The target is an ABC transporter from Streptococcus, possibly just one domain of it: MMNSSMKEIFLEEIDHLLSIIDKYNIKNIGPQVDELHILKEYVNTNKEMSLRDKLTIYQALFPPHGGLSDIYYWNNDIEIRKQTNETIAELTMIIANYLLER

The starting nanobody, numbered sequentially along its chain, is: QVQLVESGGGLVQAGGSLRLSCAASGFTGKIISMAWFRRAPGKEREFVAAIIVKDGYTFYTDSVKGRFTISRDHAKNTVSLQMNSLRPEDTAVYYCAALTLDSVTRKLSLYWGQGTRVTVSA

All structures and binding outcomes here come from computation rather than experiment.

The first design carries L108F, at a CDR3 leucine that rests against the target's Ile94. With this mutation, the predicted complex is weaker than the starting one. No reliable binding pose emerges, so it is only a guess that the ring is too bulky for this spot.

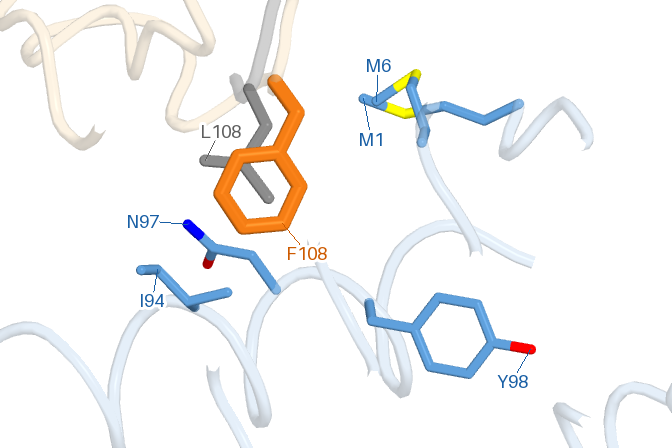
L108F, with the old side chain in gray, the new one in orange, and target residues including Met6, Ile94 and Asn97 in blue. Dashes in these pictures mark polar contacts in a single prediction; the text follows the consensus of the predictions, so the two can differ.

Y57D replaces a CDR2 tyrosine that lies against the target's His16. Predicted affinity goes down. The variant cannot be placed with confidence, but a short, charged aspartate is plausibly a poor substitute for a ring packed against histidine.

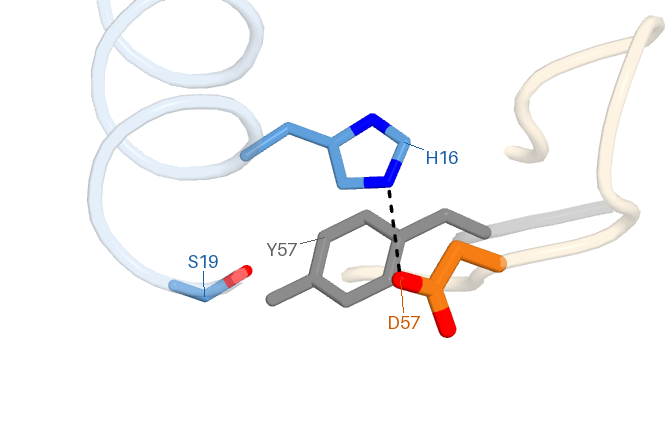
Y57D beside the target's His16 and Ser19.

L99S changes a CDR3 leucine that only grazes the target's Met6, Ile9 and Glu13. It likely disfavors complex formation, so the starting design remains the incumbent. There is no dependable pose to inspect, though serine may be too short to reach any of those residues.

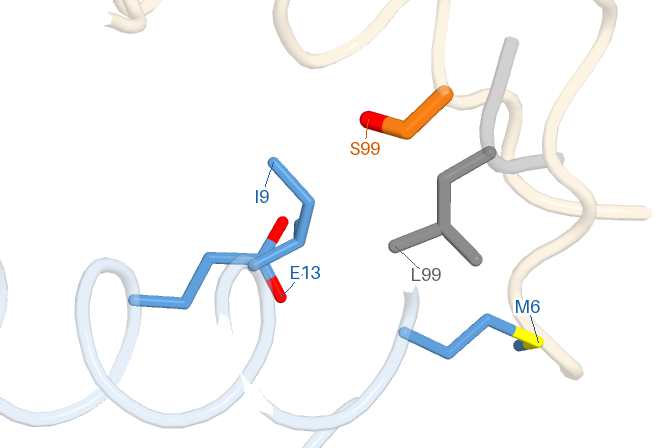
L99S with the target's Met6, Ile9 and Glu13.

L99Q swaps the same loosely engaged leucine for glutamine. The modelled complex is far tighter, and this design becomes the incumbent. Gln99 hydrogen-bonds to the target's Glu13, while the binder's Ser33 loses its own bond to Glu13 and its Lys54 loses a backbone bond to target Gln83. Glutamine probably has both the reach and the polar tip to satisfy the carboxylate.

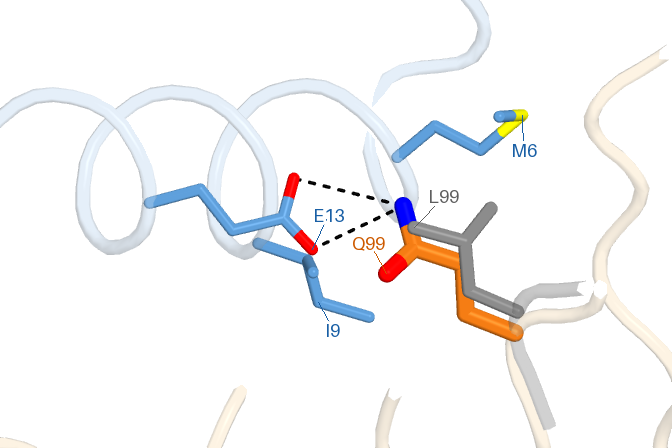
L99Q with the target's Met6, Ile9 and Glu13.

On the L99Q background, K107L alters a CDR3 lysine that has no consistent contact with the target. Predicted affinity stays about the same, and the mutation is not kept. Leu107 meets the target's Arg102 and binder Lys54 regains its backbone bond, but binder Leu110 loses touch with target Ser5. These small shifts may cancel.

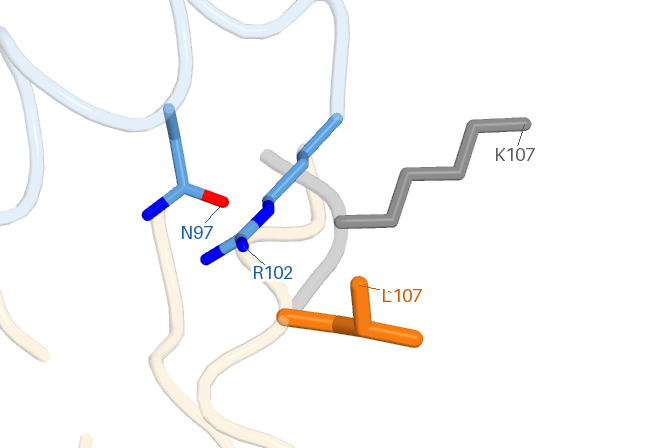
K107L near the target's Asn97 and Arg102.

F59R puts arginine in place of a CDR2 phenylalanine that leans on the target's Glu12. This likely disfavors complex formation strongly. Arginine beside glutamate looks attractive on paper, and no trustworthy pose is available to explain the result. The site may depend on a flat, nonpolar face that a flexible cation cannot supply.

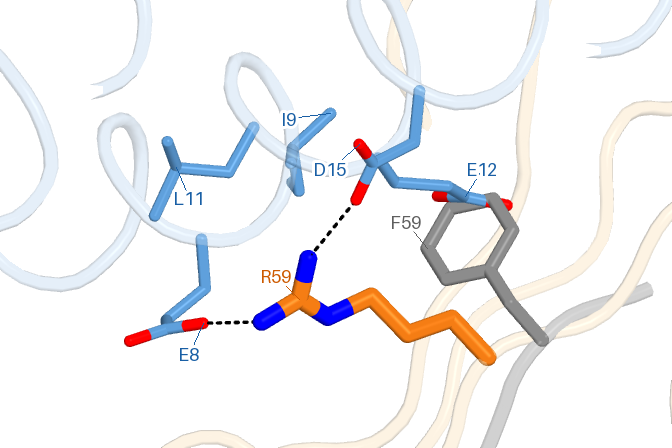
F59R among target residues including Glu8, Ile9, Glu12 and Asp15.

K54Y removes a CDR2 lysine that lies along the target's Glu86 and Thr87 and forms a salt bridge with Glu86. With tyrosine there, the computed complex is far weaker. Tyr54 contacts target Glu90 instead, and binder Ile32 picks up target Ile94. That packing apparently cannot make up for losing a positive charge on an acidic stretch of helix.

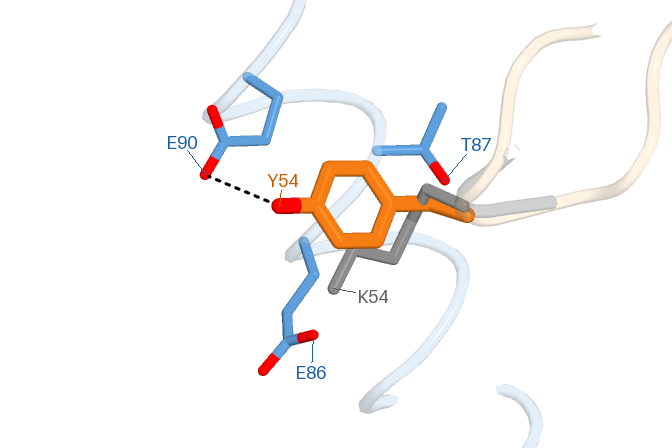
K54Y with the target's Glu86, Thr87 and Glu90.

L108V shortens the CDR3 leucine that sits on the target's Ile94. Predicted affinity goes up, making L99Q/L108V the incumbent. Val108 touches both Ile94 and Asn97 of the target, while the binder's Ile32 and Phe59 gain contacts with target Ile94 and Ile9, respectively. A compact side chain may let the surfaces settle closer, which would also fit the phenylalanine result.

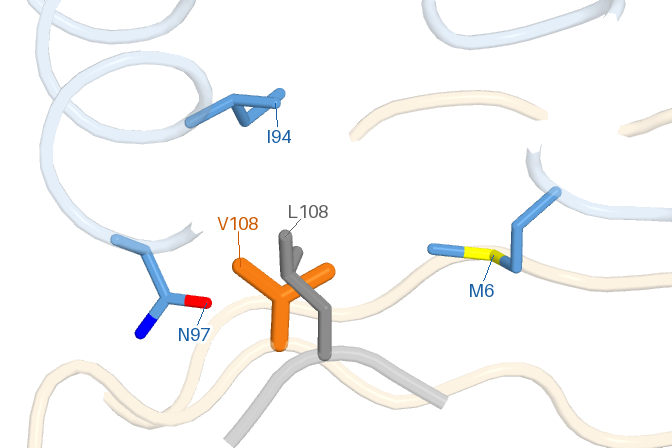
L108V with the target's Met6, Ile94 and Asn97.

D55Y replaces a CDR2 aspartate that hydrogen-bonds to the target's His16 and nestles against His16, Gln83 and Thr87. The mutation likely disfavors complex formation by a wide margin. The variant has no well-defined pose, but tyrosine presumably sacrifices the hydrogen bond and crowds a space suited to a small residue.

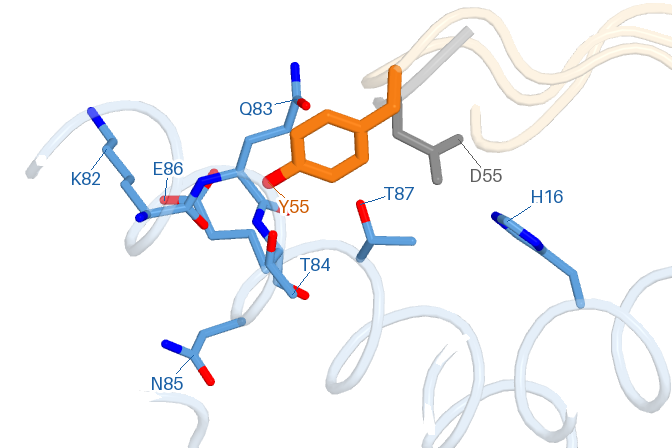
D55Y laid onto the earlier design's pose, with target residues including His16, Gln83 and Thr87.

K54H returns to the CDR2 lysine, which in this incumbent forms salt bridges with the target's Glu86 and Glu90 and also touches Thr87. When histidine is introduced, the predicted complex is weaker. His54 hydrogen-bonds to both glutamates and makes a backbone bond to target Gln83, but the salt bridges are gone. Binder Asp55 and Leu101 also stop packing against target His16 and Met93, respectively. A mostly neutral histidine seems to replace the charge pairing only in part.

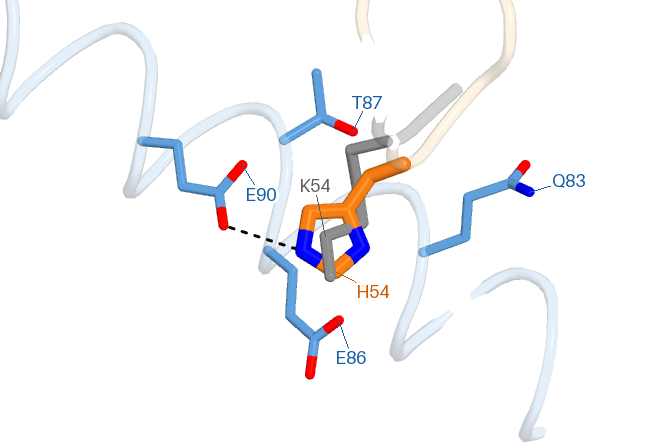
K54H with the target's Gln83, Glu86, Thr87 and Glu90.

Q99Y exchanges the CDR3 glutamine that hydrogen-bonds to the target's Glu13. Predicted affinity drops sharply. Tyr99 presses against target Met6, Glu13 and Ile94 without forming that bond, and binder Asp55 loses its packing against target His16. A well-placed polar group appears to matter more here than added contact surface.

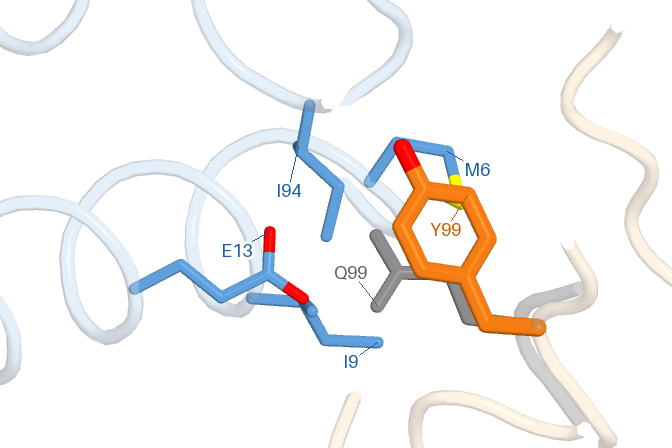
Q99Y with the target's Met6, Ile9, Glu13 and Ile94.

L110P changes a CDR3 leucine in contact with the target's Met6. It likely leaves complex formation about as it was, and the incumbent stands. Pro110 only brushes Met6, but the binder's Phe37 and Gln99 now reach it, and binder Val108 takes over from Leu101 on target Met93. The neighbors may be compensating for what proline gives up.

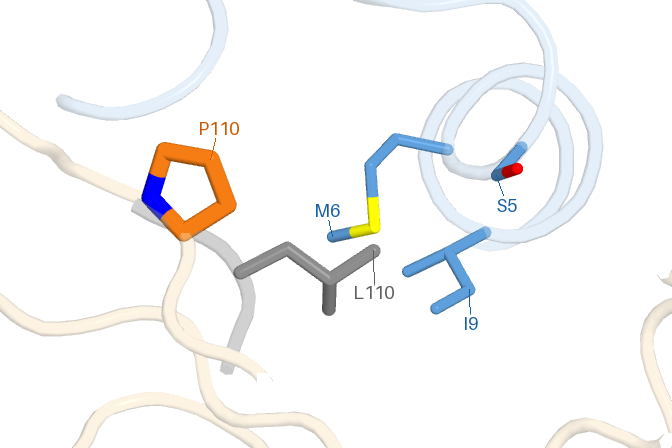
L110P with the target's Ser5, Met6 and Ile9.

L110M puts methionine in place of that same leucine on the target's Met6. The modelled complex is essentially no different, so leucine stays. Met110 makes only glancing contact with target Met6 and Ile9, and binder Asp55 no longer packs against target His16. Trading one medium-sized hydrophobic residue for another probably adds little.

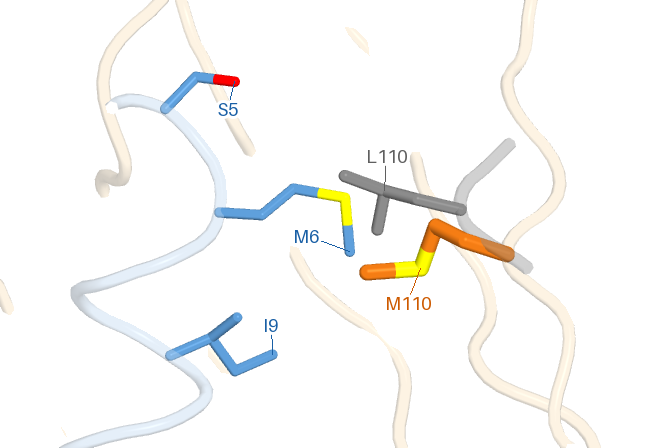
L110M with the target's Ser5, Met6 and Ile9.

K54R substitutes arginine for the lysine paired with the target's Glu86 and Glu90. Predicted affinity stays roughly level, and lysine is retained. Arg54 preserves both salt bridges and adds a backbone bond to target Gln83, while binder Phe59 loses contact with target Ile9. Set beside tyrosine and histidine, this suggests that positive charge is the main requirement.

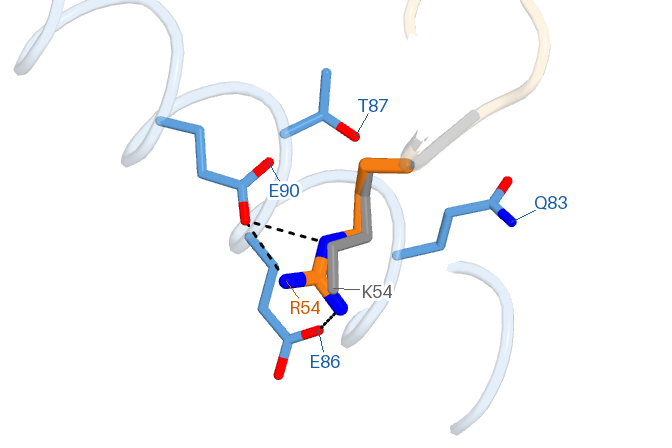
K54R with the target's Gln83, Glu86, Thr87 and Glu90.

L110W brings tryptophan to the CDR3 position where leucine touches the target's Met6. It likely favors complex formation, and L99Q/L108V/L110W becomes the incumbent. Trp110 covers both Met6 and Ile9, so the broad indole may span a hydrophobic patch that the smaller residues only partly reach. Elsewhere, binder Thr61 gains a hydrogen bond to target Glu8, and the binder's Phe37 and Val108 pick up target Met6 and Met93, respectively. Some other packing by binder Phe37, Lys54 and Asp55 is lost.

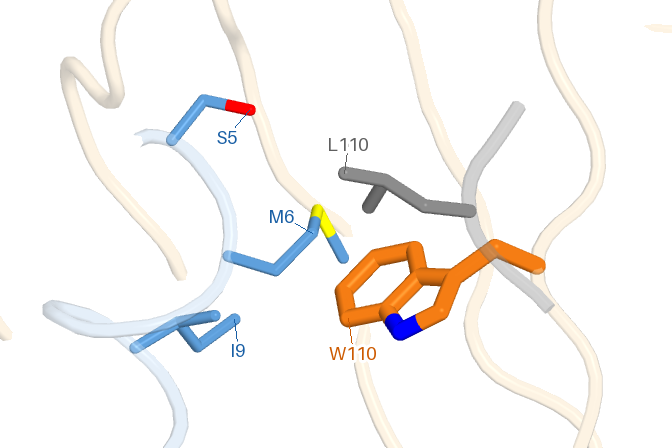
L110W with the target's Ser5, Met6 and Ile9.

F59T replaces the CDR2 phenylalanine, now lying across the target's Ile9 and Glu12. With threonine, the computed complex is weaker, and the mutation is dropped. Thr59 still meets Glu12 but no longer reaches Ile9. As with arginine, the probable cost is the loss of the ring's nonpolar surface.

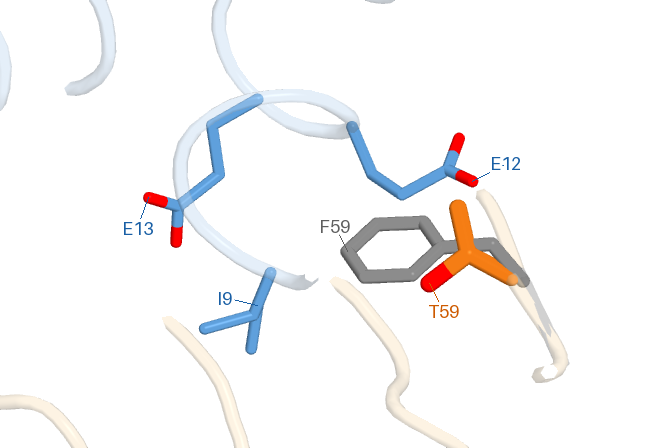
F59T with the target's Ile9, Glu12 and Glu13.

The best design overall is L99Q/L108V/L110W, which has a confidently modelled interface and is predicted to bind far better than the start: QVQLVESGGGLVQAGGSLRLSCAASGFTGKIISMAWFRRAPGKEREFVAAIIVKDGYTFYTDSVKGRFTISRDHAKNTVSLQMNSLRPEDTAVYYCAAQTLDSVTRKVSWYWGQGTRVTVSA

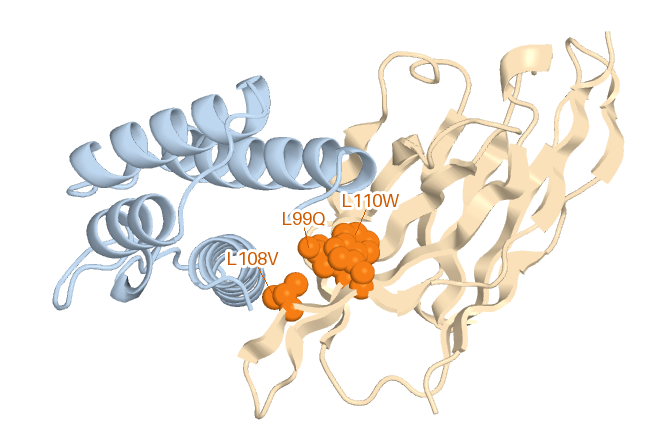
The whole final complex, with the target in pale blue, the binder in pale orange, and the L99Q/L108V/L110W side chains as orange spheres.

Against this target, the predictions favor a binder that covers the nonpolar parts of its helices while giving the nearby polar residues specific partners. In CDR3, that means glutamine at 99 to hydrogen-bond with target Glu13, a compact valine at 108 against target Met93, Ile94 and Asn97, and a broad tryptophan at 110 over target Met6 and Ile9. The binder's framework residues Phe37, Phe47 and Trp112 help cover that last patch, though none was varied.

In CDR2, the predictions favor lysine or arginine at 54 facing target Glu86 and Glu90, a small hydrogen-bonding aspartate at 55 and a tyrosine ring at 57 for target His16, and phenylalanine at 59 across target Ile9 and Glu12. They disfavor removing the charge at 54, putting bulky aromatics at 55, 99 or 108, shrinking 99 to serine, and trading the rings at 57 and 59 for charged or small polar residues. An extra contact alone, as with leucine at 107, need not improve predicted binding.